The target is a bacteriocin immunity protein from Actinomycetes, or possibly one domain of it.

Target sequence: MNIEIEDFIDVLNEGLKKYLKQNNYSVDKSFYDQLEKKLHHELSRPFNEQLFTPTQLLNNYVQKNLNSTLRLTPFDLGEEFRSTLLRWGVAKAKFLDE

Starting nanobody, numbered sequentially along the chain: DVQLVESGGGLVQAGGSLRLSCAASGFTFSNFHMYWGRQAPGKGREWVSGIDSSGGATAYASSVKGRFTISRDNAKNTLYLQMNNLKPEDTALYYCVKFPFNERTGLPTGPGSVYWGQGTQVTVSS

All structures and binding effects described here are computed predictions, and none has been measured.

## Candidate 1

Were the binder to carry Y35T and G112Y, how would it fare against the starting design? Likely worse, so the start remains the incumbent.

Tyr35 in CDR1 lies against the target's Leu86, Gly89 and Val90 and hydrogen-bonds to the Leu86 backbone, while Gly112 in CDR3 only grazes target Leu96. Threonine may be too short to replace the tyrosine, but the candidate has no reliable pose, and either mutation could be responsible.

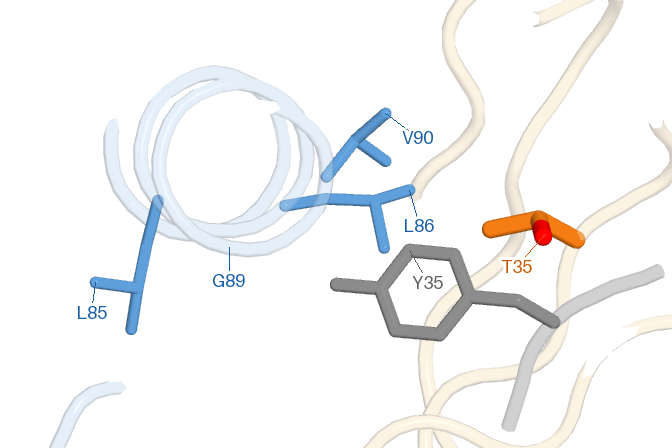
Y35T beside target Leu86, Gly89 and Val90, with the old side chain gray, the new one orange and target residues blue. In every panel, a dashed line is a polar contact in that particular model; a bond that most other predictions lack is treated as absent in the text.

## Candidate 2

Say we engineer G56D into the binder: gain, loss, or no real change? A predicted loss.

Gly56 in CDR2 brushes the target's Glu79. Aspartate could repel that acid or strain a turn suited to glycine, though no dependable pose is available to check either idea.

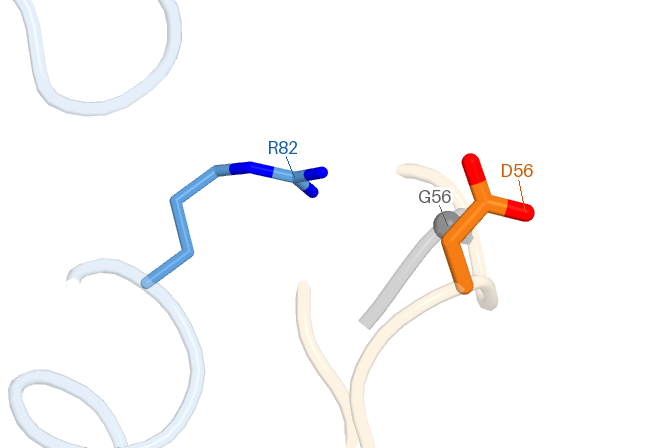
G56D with target Arg82.

## Candidate 3

Do S53L and T58N bring about stronger binding than the incumbent's? No, predicted binding weakens.

Both CDR2 residues start with marginal contacts, Ser53 with target Phe75 and Thr58 with target Ser83 and Leu86. The candidate cannot be placed with confidence, and those light contacts do not explain the loss.

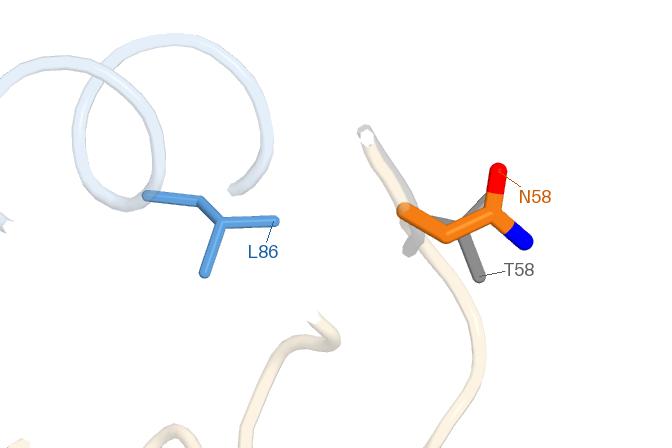
T58N with target Leu86.

## Candidate 4

What do D52N and P108N mean for target engagement? Probably no change, and the incumbent stays.

In CDR2, neutral Asn52 gives up Asp52's salt bridge to the target's Arg82. In CDR3, Asn108 only skims target Gln56, where proline rested against it. Binder Ser54 also leaves target Phe75. The level result suggests that these contacts contribute little at this stage.

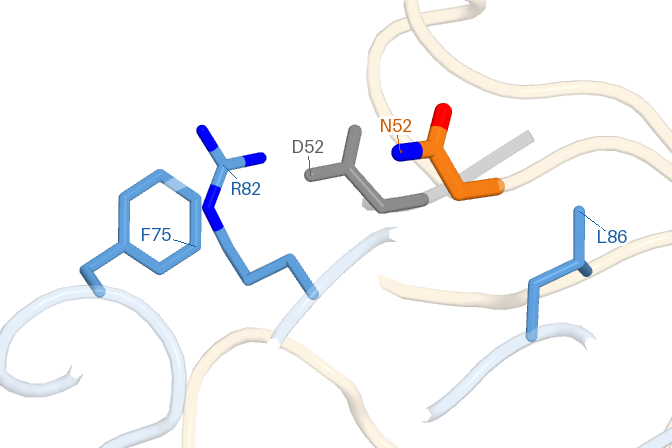
D52N with target Phe75, Arg82 and Leu86.

## Candidate 5

Does G106L disrupt the binder's association with the target? No, association is predicted to be about the same, and the incumbent is kept.

Gly106 in CDR3 hydrogen-bonds through its backbone to the target's Thr53. Leucine could in principle do likewise, but its pose is uncertain, so this is weak evidence of tolerance.

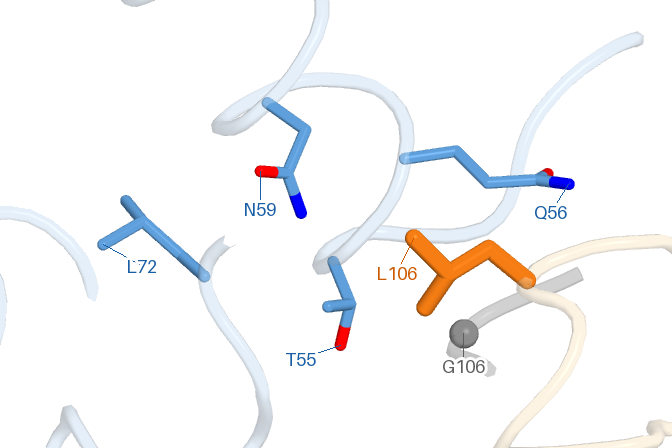
G106L with target Thr55, Gln56, Asn59 and Leu72.

## Candidate 6

How would a binder carrying Y35K and L107I compare with the incumbent? Likely worse.

Lysine puts a flexible, charged chain where Tyr35 covers the target's nonpolar Leu86 and Val90. Isoleucine reshapes the CDR3 side chain that leans on target Gln56. Losing the tyrosine is a plausible cause, but neither mutation is tested alone and no trustworthy pose emerges.

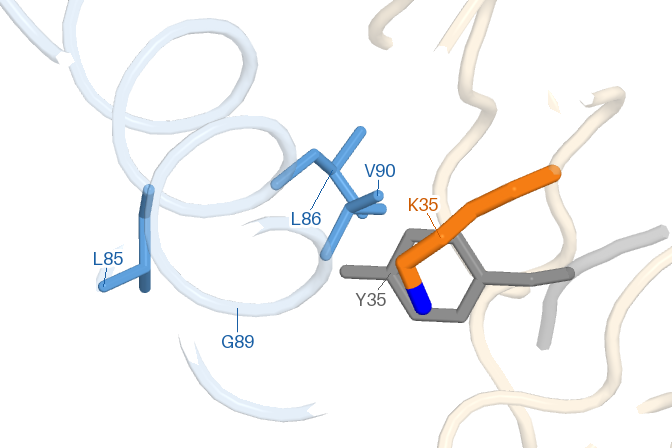
Y35K with target Leu85, Leu86, Gly89 and Val90.

## Candidate 7

Say we introduce S54T and F99L: does binding gain, lose or hold? No real change is expected, and neither mutation is adopted.

Thr54 meets the target's Phe75 as serine does. In CDR3, Leu99 covers target Gly89 and Ala93 as phenylalanine does, so a sizeable aliphatic group seems able to stand in for the ring here.

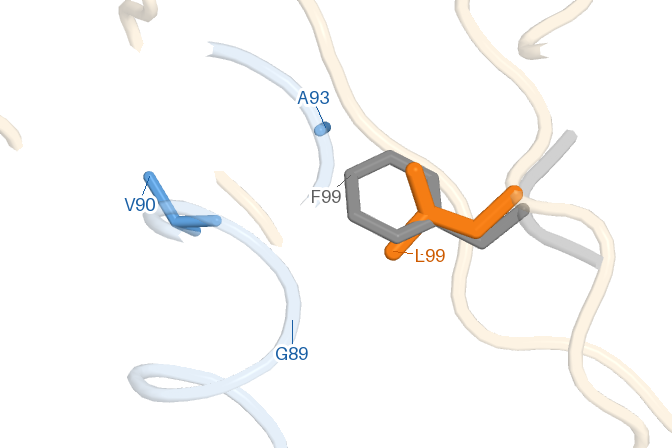
F99L with target Gly89, Val90 and Ala93.

## Candidate 8

Do H33I and I51S produce stronger binding than the incumbent's? Yes, stronger binding is predicted, and this candidate becomes the incumbent.

His33 in CDR1 touches the target's Leu85 and Leu86, whereas Ile33 keeps only Leu86 but offers it a wholly nonpolar partner. Position 51 in CDR2 remains at the fringe of Leu86. Binder Tyr35 gains a hydrogen bond to the target's Val90 backbone, and binder Pro108 eases away from target Gln56. A small reseating may explain the gain, which belongs to the pair.

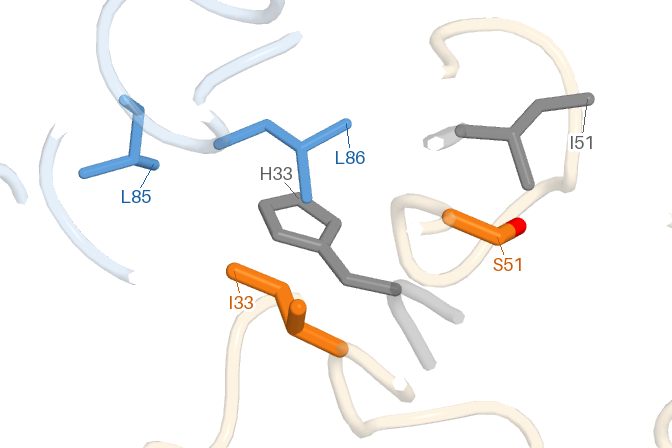
H33I and I51S with target Leu85 and Leu86.

## Candidate 9

Predict the consequence of E103M and P108F for target engagement. Engagement is probably stronger, and both mutations are carried forward.

Glu103 in CDR3 rests on the target's Pro74, while methionine extends to Phe75 and Arg82 as well. Pro108 hardly reaches target Gln56, while phenylalanine settles against Thr53, Trp88, Lys92 and Leu96. Binder Val114 also closes on target Leu96. Both new side chains probably bury nonpolar surface, which can include the carbon stems of arginine and lysine.

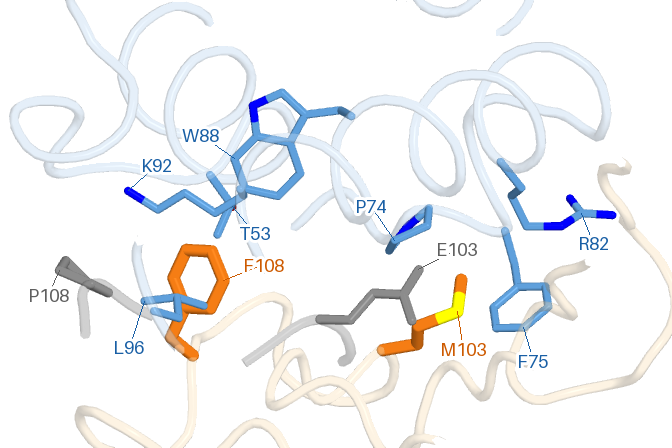
E103M and P108F with target Pro74, Phe75, Arg82, Trp88, Lys92 and Leu96.

## Candidate 10

Do A59D and M103E disrupt association with the target? No, modelled association is essentially unaffected, and the incumbent stands.

Ala59 in CDR2 lies on the target's Leu86, whereas aspartate forms a salt bridge with Arg87. Glu103 keeps target Pro74 and Phe75 but loses methionine's contact with Arg82. Either both mutations matter little or their effects cancel.

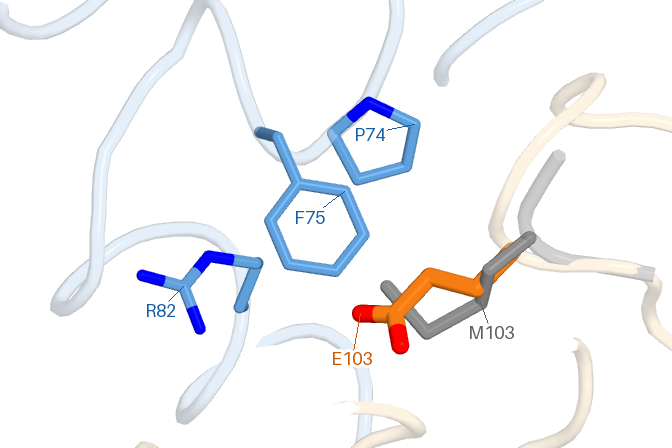
M103E with target Pro74, Phe75 and Arg82.

## Candidate 11

Were the binder to carry A59D alone, how would it fare? Likely far better than the incumbent, which it replaces.

Asp59 again trades alanine's contact with target Leu86 for a salt bridge to Arg87, and binder Phe101 now reaches target Trp88. The charge pairing is the likeliest source of the gain. Candidate 10 differs only at position 103, so glutamate there evidently cancels the benefit, perhaps because methionine better suits the target's nonpolar Pro74 and Phe75.

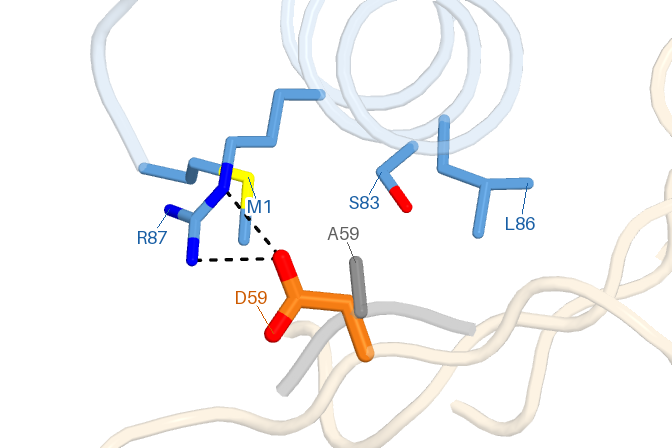
A59D with target Met1, Ser83, Leu86 and Arg87.

## Candidate 12

Say we engineer in S51W and V114E: gain, loss, or no real change? A large predicted loss.

Val114 in CDR3 sits on the target's Ala93 and Leu96, an unwelcoming surface for a carboxylate. Tryptophan adds great bulk where Ser51 scarcely meets target Leu86. Either could do harm, and the candidate yields no convincing pose.

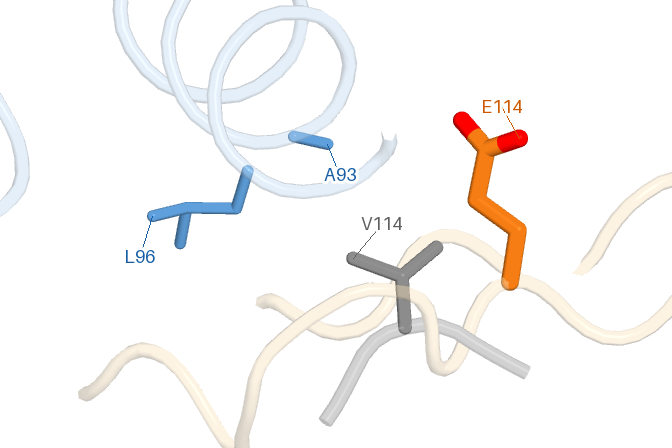
V114E with target Ala93 and Leu96.

## Candidate 13

Do R104P and G112L strengthen binding relative to the incumbent? Yes, the prediction is stronger binding, and this candidate takes over.

In CDR3, Leu112 lies against the target's Leu96, which glycine only grazes. Position 104 stays peripheral, with arginine near target Thr73 and proline near Thr73 and Phe75. Binder Tyr35 adds packing on target Met1 and Leu86, and framework Trp47 on target Ala93. Leucine may supply hydrophobic burial and proline a stiffer loop, but their shares cannot be separated.

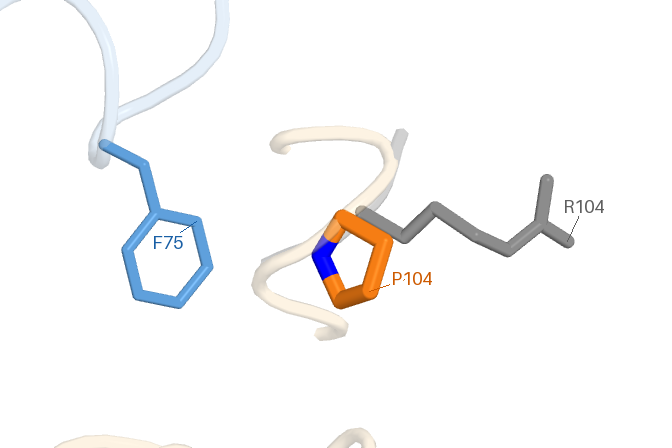
R104P with target Phe75.

## Candidate 14

What follows from D59V for target engagement? Probably much weaker engagement.

Asp59 nestles among the target's Met1, Leu86 and Arg87 and pairs with the arginine's charge. Valine touches Ser83 and Leu86 but cannot make that salt bridge. Binder Tyr35 also loses target Met1, and binder Thr58 loses a backbone hydrogen bond to target Ser83. The aspartate appears to secure its neighbours' contacts along with its own.

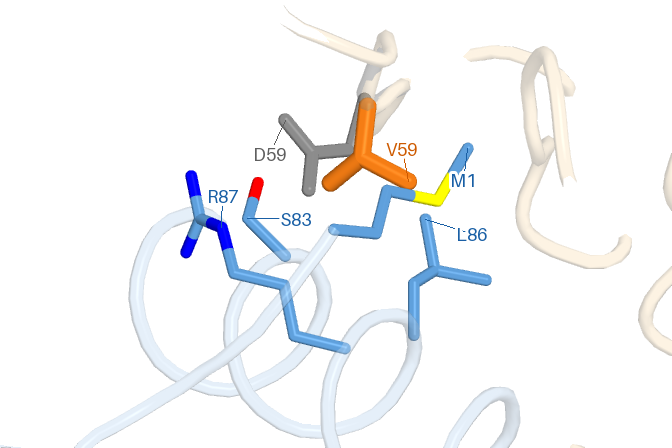
D59V with target Met1, Ser83, Leu86 and Arg87.

## Candidate 15

Do Y35R and G50L disrupt the association? Yes, severe disruption is predicted.

Tyr35 by now contacts the target's Met1, Leu86, Gly89 and Val90 and hydrogen-bonds to the Leu86 and Val90 backbones. Arginine would bring charge into this largely nonpolar site. Leucine could crowd the place where CDR2's Gly50 just reaches target Met1 and Leu86. With no reliable pose, both explanations remain inferences.

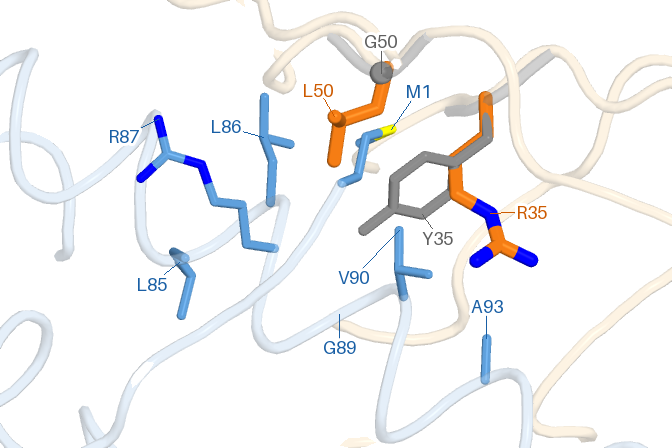
Y35R and G50L laid onto the earlier design's pose, with target Met1, Leu86, Arg87, Gly89 and Val90.

## Candidate 16

How would the binder fare with D59E and F99P? Likely far worse than the incumbent.

Glu59 keeps the salt bridge to the target's Arg87 and hydrogen-bonds to Ser83, but leaves Met1. Phe99 spans target Trp88, Gly89, Lys92 and Ala93, whereas proline only brushes Ala93. Binder Met103 gains target Leu85, yet the binder's Tyr35, Thr58 and Phe101 lose their respective contacts with Met1, Ser83 and Pro74. The lost ring and proline's backbone constraint are plausible causes, though the longer acid may also contribute.

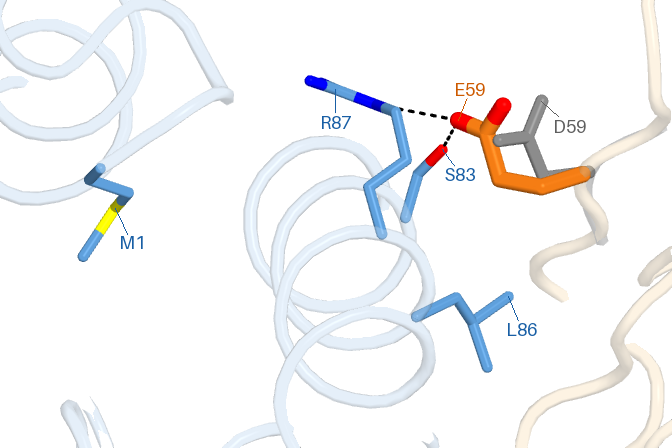
D59E with target Met1, Ser83, Leu86 and Arg87.

## Candidate 17

Say we make S51I and L107D: does binding gain, lose or stay level? The model predicts a loss.

Asp107 keeps leucine's contact with the target's Gln56 and adds a hydrogen bond, which may not repay the cost of stripping water from a charge. Ile51, like serine, hardly touches target Leu86, but binder Thr58 loses its backbone bond to target Ser83. Either mutation could account for the decline.

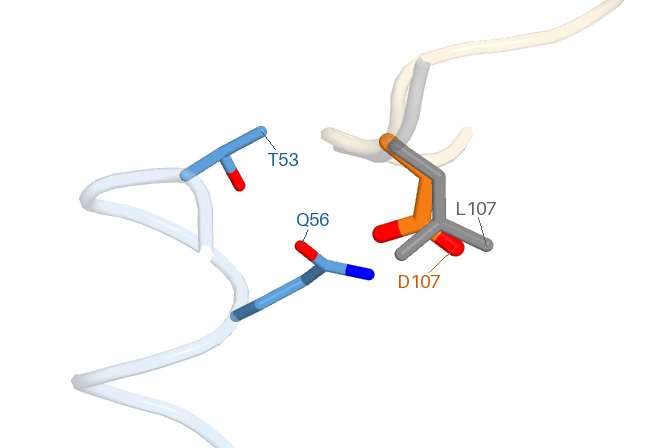
L107D with target Thr53 and Gln56.

## Candidate 18

Do S51I and F101L bring about stronger binding? No, computed binding weakens.

Phe101 in CDR3 bridges the target's Thr53, Pro74, Leu85 and Trp88, while the smaller leucine keeps only Thr53 and Leu85. Ile51 stays marginal to target Leu86. Binder Tyr35 loses target Met1, and the bond from binder Thr58 to target Ser83 again disappears. Since candidate 17 shares S51I, that mutation may contribute to both losses, so the missing ring cannot take all the blame.

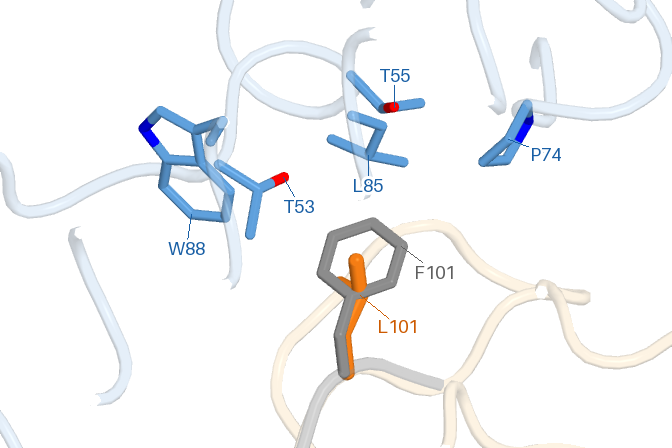
F101L with target Thr53, Pro74, Leu85 and Trp88.

## What the target wants

The best design overall is candidate 13, which carries H33I, I51S, A59D, E103M, R104P, P108F and G112L. It has a confidently modelled interface and is predicted to bind far better than the start.

Final sequence: DVQLVESGGGLVQAGGSLRLSCAASGFTFSNFIMYWGRQAPGKGREWVSGSDSSGGATDYASSVKGRFTISRDNAKNTLYLQMNNLKPEDTALYYCVKFPFNMPTGLFTGPLSVYWGQGTQVTVSS

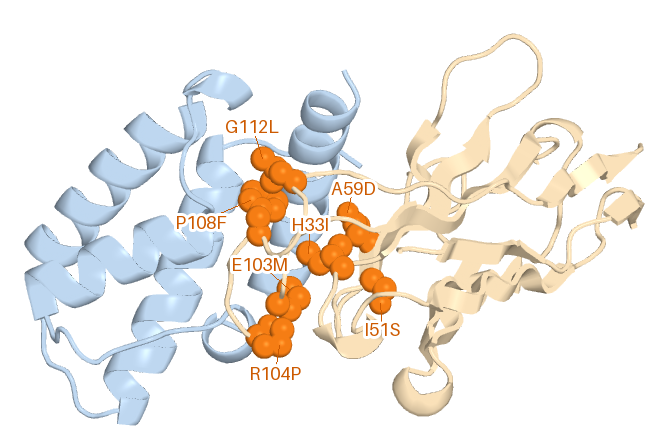
The final complex, with the target pale blue, the binder pale orange and side chains that differ from the start as orange spheres.

The predictions favor broad nonpolar coverage of the target's helical face from Leu85 to Leu96, together with an acid facing its Arg87. The best-isolated preferences are for binder Asp59, which makes that salt bridge, and for methionine over glutamate at binder position 103, beside target Pro74 and Phe75. The salt bridge from binder Asp52 to target Arg82 persists but seems less important.

With less certainty, since these positions change only in pairs, the predictions favor Tyr35 for its ring and its hydrogen bonds to the target backbone, Ile33 against target Leu86, and the small Ser51. They also favor large hydrophobic side chains at binder positions 99, 101 and 108 around target Trp88, aliphatic ones at 112 and 114 over target Leu96, and proline at 104.

The clearest things to avoid are giving up the acid at binder position 59 and adding one at 56 or 103. Replacements for Tyr35, added bulk at 50 or 51, proline at 99 and acids at 107 or 114 also warrant caution, although each appears only alongside another mutation in candidates predicted to bind less well.